# Fitting a helical minibinder to a ribonuclease P protein

How does a small protein grip a surface rich in lysine and arginine? Those side chains offer charged tips to pair with and hydrocarbon stems to lean against, but they are flexible and comfortable in water. That was the problem posed by our target, the ribonuclease P protein component from Candidatus Cloacimonadota.

Target sequence: MIRWITSHREYVEFSKCRRSVKSKHFKALLLPDAQAPAVGITISKKVANAVGRNLLKRRMKAWLRASAAFLPNQLKMNIIARTGAADLNWQQLSDELEGLVKCIKQQEL

The starting binder, 90 residues long: MLKLRKLSKKELKRIFEELERVVLNGDLSDRESYAFAYALARALVDAGADEESIKAIFDKAMEDDAEFGFLFYRIYEEEFKKAERRARLQ

The predicted pose of the binder on its target:
Amino acid sequence: MIRWITSHREYVEFSKCRRSVKSKHFKALLLPDAQAPAVGITISKKVANAVGRNLLKRRMKAWLRASAAFLPNQLKMNIIARTGAADLNWQQLSDELEGLVKCIKQQEL
Amino acid sequence: MLKLRKLSKKELKRIFEELERVVLNGDLSDRESYAFAYALARALVDAGADEESIKAIFDKAMEDDAEFGFLFYRIYEEEFKKAERRARLQ
């Protein structure tokens, strides 16, 4: 089960984050957490209009829920969408998020 | 100790308009983004902006461009700490 990061206070903690992993369309900011998997999603106006942001967020949540067992369990992450992310189809989105999480997990080792 | 003040609605509106113009609607390189974030952070520290005003500006920046928003806030905290140290040595 995923703990969704929704509080403003927890979200602001990522402003001091020095650890990140990047892909072409996403950046994950990473902080230690004992209650994993914990995930936040950030999609700004630079990325898409309101309709596009809501659609992208819904698709990212769907992927994350389906992939919960794959997610790191001693980190919380804020996944920030970058320009172009809202234009990805489902397969492109899925592949990129999978690659992002694989990279995060390899840094743990 | 630093004297802090709440920015006026007019000051905030001007800053929000600049964020929209430069960050949301601009096409900044990484170097340009750093330069603007630094200039904004310095201006806010020099103006003595209080926590409530900074939060409002941070929230607006995050809404417009989250990568810029986090960059700005990190630089702001660094510059604020420098200003605090300087004031303490007085």

Every structure and every change in binding here came from computation, and none was measured. A script chose the edits, and each mutant was built on and compared with the incumbent, the best design so far. Edited residues always belong to the binder.

## Helix 4 and the target's hydrophobic patch

The first mutant combined Ala66→Gly, Phe70→Leu and Tyr73→Arg. Ala66 had hydrogen-bonded through its backbone to target Ser44, Phe70 had nestled against target Phe14, Ser15, Leu29 and Ile80, and Tyr73 had rested on that same serine, Ser15. Predicted affinity decreased sharply, and no reliable pose emerged. Glycine may have loosened the helix, or arginine added unwelcome positive charge.

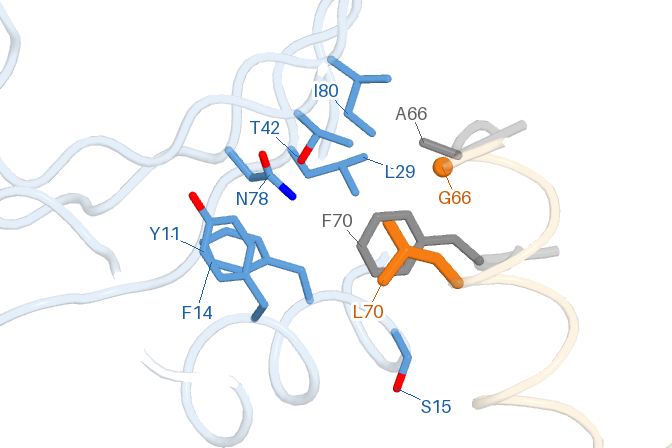
Phe70→Leu and Ala66→Gly near target Phe14, Leu29 and Ile80, with old side chains gray, new ones orange and target residues blue. Throughout, dashed lines are the polar contacts of just the one model drawn; the text follows the consensus of the predictions, so the two can differ.

Next came Lys10→Glu, Asp64→Phe and Phe70→Glu. Lys10 had no lasting target contact, Asp64 shared a backbone hydrogen bond with target Lys46, and Phe70 covered the hydrophobic patch. This mutant was superior by the score and became the incumbent. Phe64 kept the backbone bond and leaned on target Lys45, while Glu70 touched target Leu29 and formed a salt bridge with target Lys27. Glu10 made no contact, but binder Phe58, Asp59 and Arg74 gained packing. Both stem packing and charge pairing plausibly contributed.

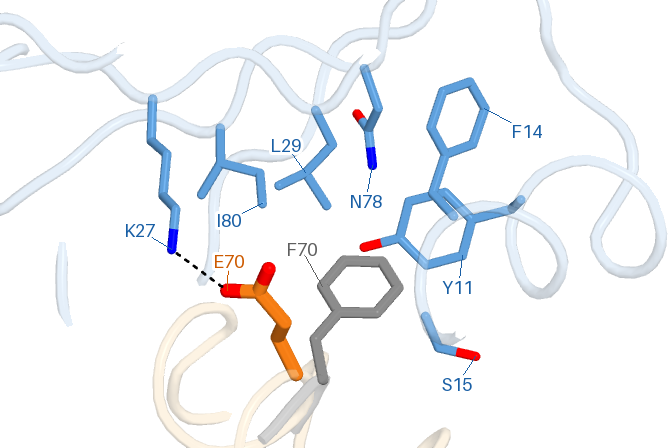
Phe70→Glu among target Phe14, Lys27, Leu29 and Ile80.

Val22→Glu altered a helix 1 residue with no steady hold on the target. Predicted affinity decreased greatly, and the model could not place the binder confidently. Contacts offered no explanation, though a charge here might have disturbed the binder's own packing.

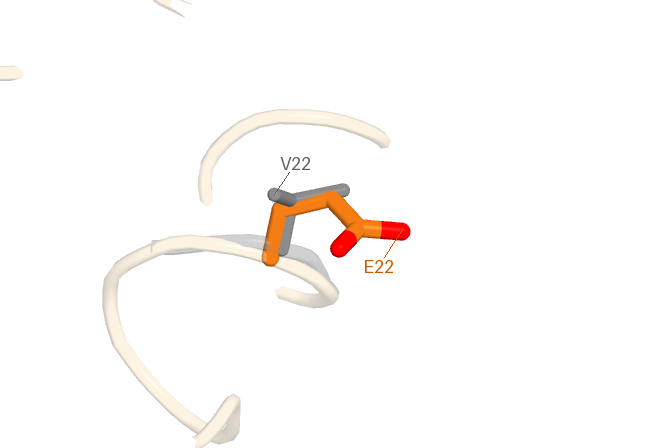
Val22→Glu overlaid on the earlier pose, with no target residue nearby.

Helix 4 then received Glu67→Lys, Tyr73→Phe and Glu78→Arg. Glu67 had formed a salt bridge with target Arg82, Tyr73 lay on target Ser15 and Lys16, and Glu78 grazed target Arg18. The result was far inferior by the score, with no dependable pose. Turning acids into bases opposite arginines probably introduced repulsion.

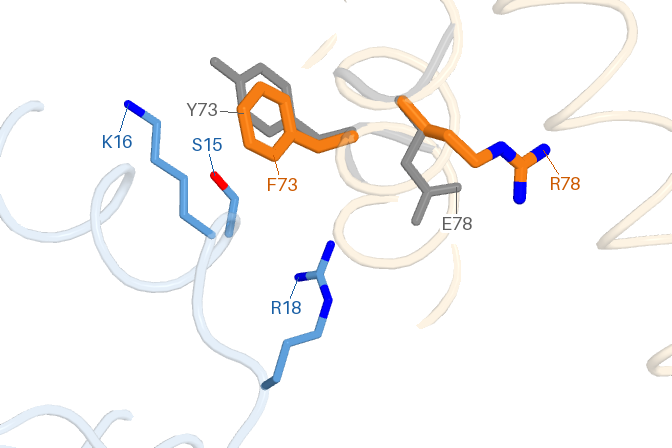
Tyr73→Phe and Glu78→Arg overlaid on the earlier pose, beside target Ser15, Lys16 and Arg18.

## Around the target's lysines

Val22→Glu returned with Phe64→Glu and Glu70→Leu. Val22 made no contact, Phe64 lay against target Lys45, and Glu70 paired with target Lys27. Predicted affinity decreased. Glu64 made backbone bonds to target Lys45 and Lys46 but lacked the ring's packing, and Leu70 touched target Leu29 without the salt bridge. Glu22 stayed clear of the target, and this time a pose survived. Lost packing at 64 was one possible cause.

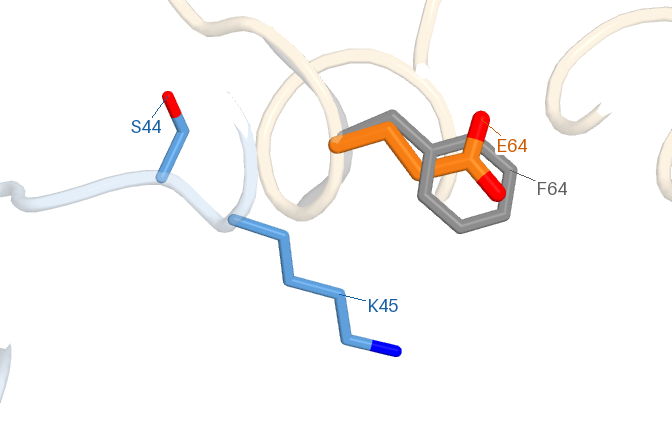
Phe64→Glu beside target Ser44 and Lys45.

In Val23→Leu, Asp65→Glu and Glu70→Lys, the outgoing residues had supplied, respectively, a backbone bond to target Lys46, packing on that lysine, and the bridge to target Lys27. A large decrease in predicted affinity followed, and the binding mode became uncertain. Lysine facing lysine was a natural suspect, though the bulkier residues near target Lys46 could also have interfered.

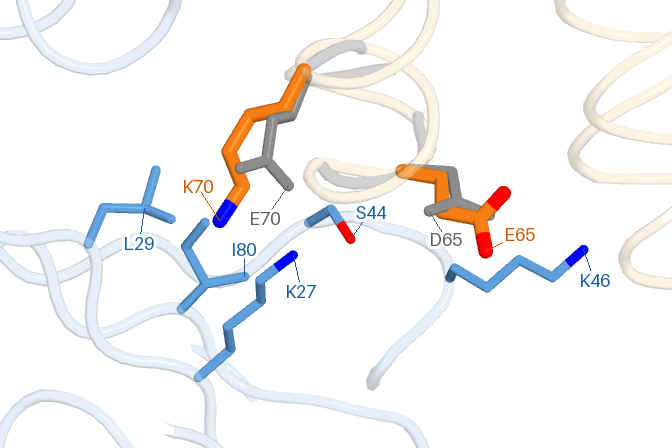
Glu70→Lys and Asp65→Glu overlaid on the earlier pose, near target Lys27, Leu29 and Lys46.

## Beyond the contact surface

Asp27→Asn neutralized a binder loop residue that had no persistent target contact. Predicted affinity increased, and the edit was carried forward. Asn27 made no contact either, so the interface did not explain the gain; the amide may have suited the loop's shape.

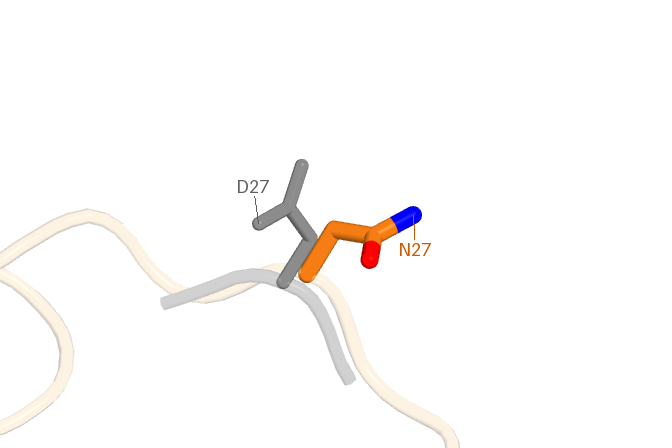
Asp27→Asn, with no target residue close enough to draw.

Leu2→Lys, near the binder's N-terminus, and Arg31→Glu, in helix 2, also replaced residues without steady target contacts. By the score, this mutant was much inferior. Neither new side chain engaged the target, leaving the loss unexplained.

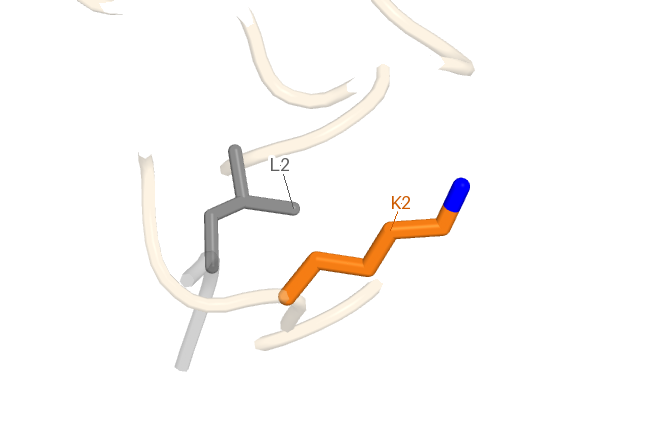
Leu2→Lys, with the old binder overlaid on the new pose and no target residue nearby.

## Helix 3 and its neighbors

The next mutant carried Phe58→Tyr, Glu70→Leu and Tyr76→Trp. Phe58 had rested on target Ser15, Glu70 had engaged target Lys27 and Leu29, and Tyr76 had no regular partner. It proved superior by the score and took over as incumbent. Tyr58 reached target Val12 as well as Ser15, Leu70 kept only the Leu29 contact, and Trp76 remained off the target. Binder Lys55 also settled onto target Val12. Broader packing may have helped, and the bridge to target Lys27 was evidently dispensable here.

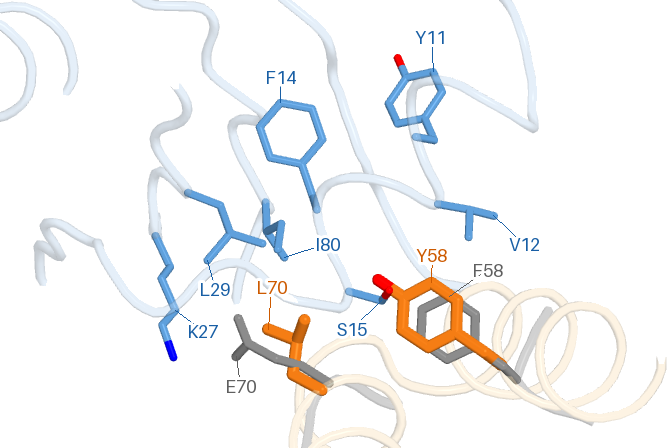
Glu70→Leu and Phe58→Tyr near target Val12, Ser15, Lys27 and Leu29.

Tyr58→Met, Glu63→Gln and Phe64→Trp all fell in helix 3. Tyr58 covered target Val12 and Ser15, while Glu63 held target Lys45 by backbone bonding, packing and a salt bridge, with Phe64 alongside. Predicted affinity decreased steeply, and no convincing complex formed. Glutamine could not supply the charge, and tryptophan may have crowded the lysine, but the causes were inseparable.

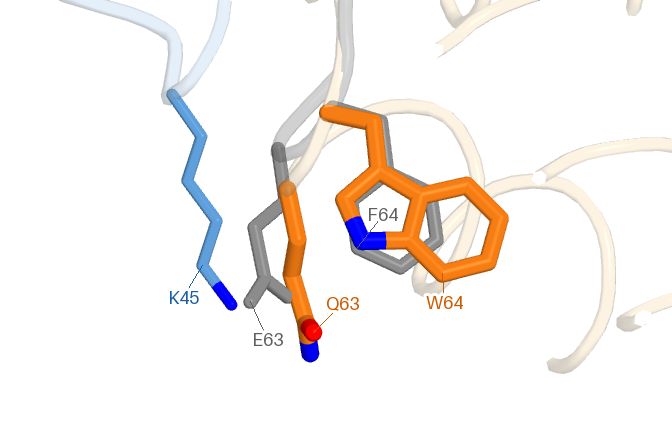
Phe64→Trp and Glu63→Gln beside target Lys45.

## Side chains facing the target's Lys45 and Arg82

Leu24→Phe enlarged a helix 1 side chain that lay against target Lys45. The mutant was far inferior by the score. Phe24 still touched that lysine, so the contacts did not account for the loss; perhaps a flat ring fitted less well.

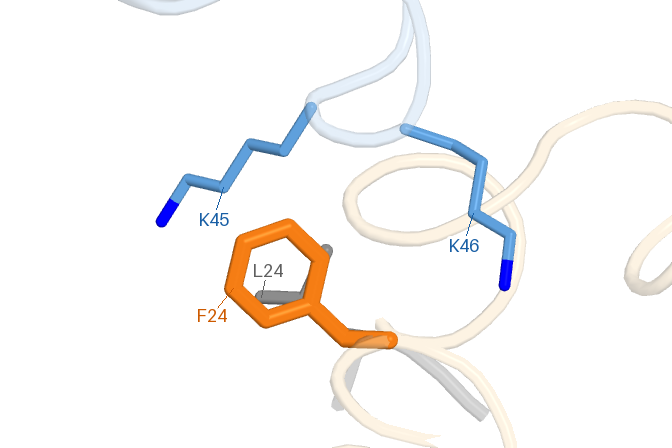
Leu24→Phe beside target Lys45 and Lys46.

Leu24→Ala shortened the same side chain on target Lys45. Predicted affinity decreased by a wide margin. Ala24 lost that packing and merely brushed target Lys46. Together, these single edits suggested that leucine's particular size and shape mattered.

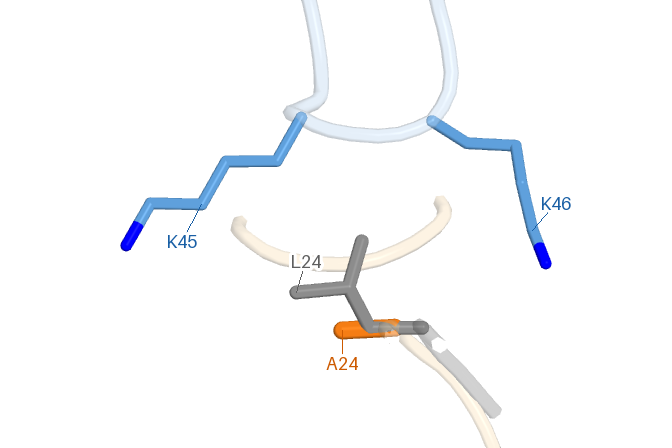
Leu24→Ala beside target Lys45 and Lys46.

Glu67→Phe replaced the acid paired with target Arg82. There was a large decrease in predicted affinity, and the pose could no longer be trusted. Aromatic rings can stack on arginine, but this position seemed to need the negative charge, consistent with the earlier mutant containing Lys67.

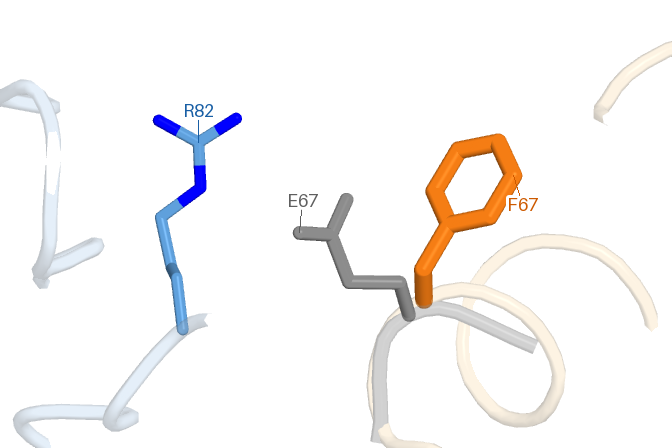
Glu67→Phe overlaid on the earlier pose, facing target Arg82.

## Along the target's N-terminal helix

Asp30→Glu and Lys55→Arg both preserved charge. Asp30, in helix 2, had no steady contact, whereas Lys55, in helix 3, touched target Val12. Predicted affinity increased, giving a new incumbent. Neither replacement held onto the target, so any benefit was presumably indirect, perhaps because glutamate favors helices more than aspartate does.

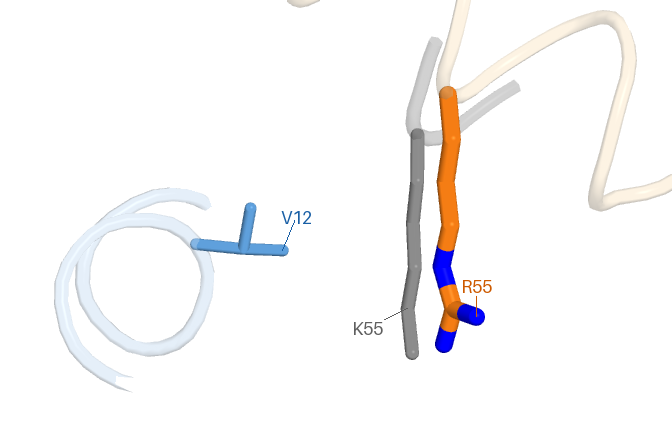
Lys55→Arg near target Val12.

Tyr58→Phe removed just the hydroxyl from a ring now resting on target Ser15. By the score, the result was greatly inferior. Phe58 touched target Val12 and Ser15, and new contacts appeared elsewhere, but binder Ala66 lost its backbone bond to target Ser44. The hydroxyl had shown no hydrogen bond to the target, so it may have influenced how the binder sat.

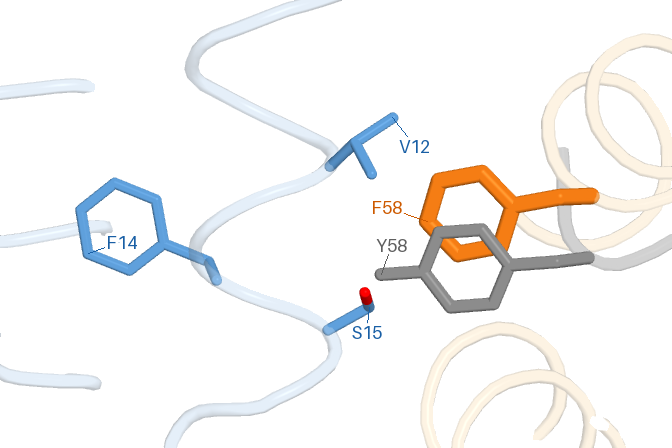
Tyr58→Phe near target Val12, Phe14 and Ser15.

Leu24→Val, Asp65→Ile and Tyr73→Phe came together. The original residues had leaned on target Lys45, on target Lys46, and on target Ser15 and Lys16, respectively. Predicted affinity decreased heavily, with no credible pose. Valine's shorter reach fitted the pattern at 24, though the lost acid and hydroxyl could have shared the blame.

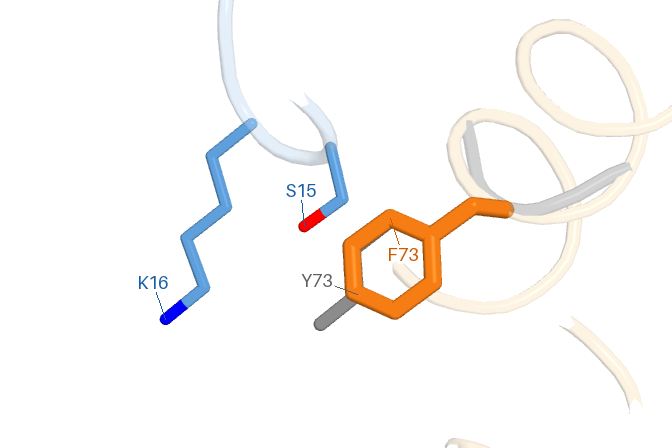
Tyr73→Phe overlaid on the earlier pose, beside target Ser15 and Lys16.

Leu24→Glu, Tyr58→Gln and Asp59→Gln changed residues touching target Lys45, Ser15 and His8, respectively, the last through a hydrogen bond as well as packing. This combination was far inferior by the score. Glu24 still lay on target Lys45, Gln58 hydrogen-bonded to target Ser15, and Gln59 packed on target His8 and Val12 without the old bond. New salt bridges formed elsewhere, but binder Val23 and Gly26 lost their backbone bonds to target Lys46, which may have cost more.

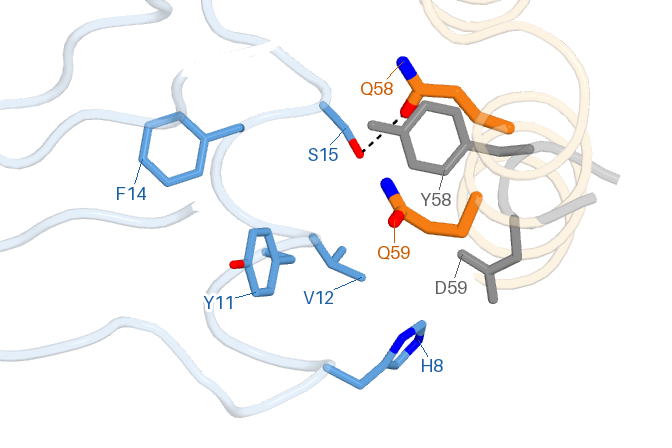
Asp59→Gln and Tyr58→Gln near target His8, Val12 and Ser15.

Another mutant joined Ala35→Arg, Tyr58→Phe and Phe64→Leu. Ala35, in helix 2, had no target contact, Tyr58 rested on target Ser15, and Phe64 lay against target Lys45. Predicted affinity decreased substantially. Arg35 found no partner, and Phe58 again reached target Val12. Leu64 kept its backbone bond but lost the packing, and binder Gly26 released target Lys46. Since Tyr58→Phe had been costly alone, the other edits' share remained unclear.

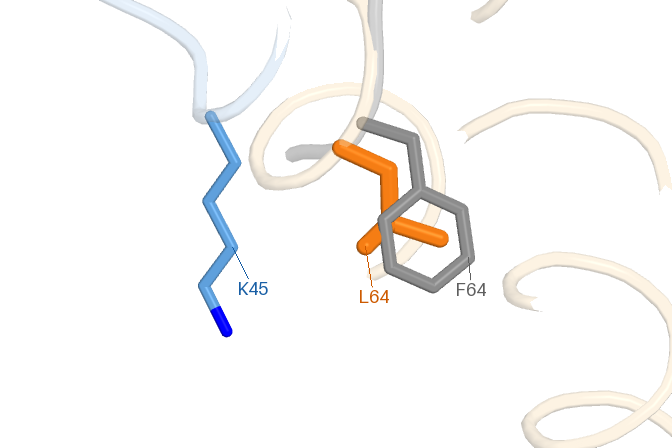
Phe64→Leu beside target Lys45.

## The whole interface

The best design was the incumbent established by Asp30→Glu and Lys55→Arg. It also carried Lys10→Glu, Asp27→Asn, Phe58→Tyr, Asp64→Phe, Phe70→Leu and Tyr76→Trp. It was far superior to the start by the score, with a confidently predicted interface.

Its sequence: MLKLRKLSKEELKRIFEELERVVLNGNLSERESYAFAYALARALVDAGADEESIRAIYDKAMEFDAEFGLLFYRIWEEEFKKAERRARLQ

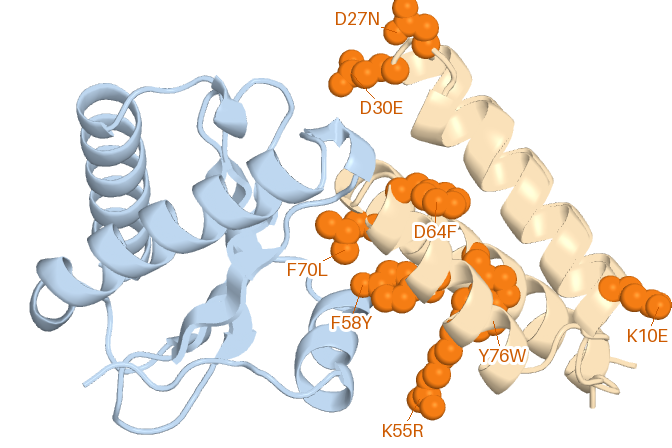
The final complex, with the target pale blue, the binder pale orange and side chains differing from the start as orange spheres.

The predictions favored a close fit around target Lys45 and Lys46. That meant leucine at binder position 24, phenylalanine at 64 and glutamate at 63 against the former, with Asp65 and the backbones of 23, 26 and 64 holding the latter. Nearby, they favored keeping binder Ala66 on target Ser44 and an acid at 67 opposite target Arg82.

Along the target's N-terminal helix, the preferred binder had tyrosines at 58 and 73 over Ser15 and Asp59 bonded to His8, while its Glu77 paired with target Arg18. Position 70 accommodated leucine or glutamate against target Leu29. Single edits supported Leu24, Tyr58 and Glu67 most directly; the other interface preferences rested on combined edits or modelled contacts.

The predictions argued against resizing Leu24, removing Tyr58's hydroxyl, placing positive charges opposite the target's lysines and arginines, and trading backbone bonds for extra side-chain contacts. They also warned against treating off-interface positions as free, since the model preferred Val22 and Asn27 even though neither held the target.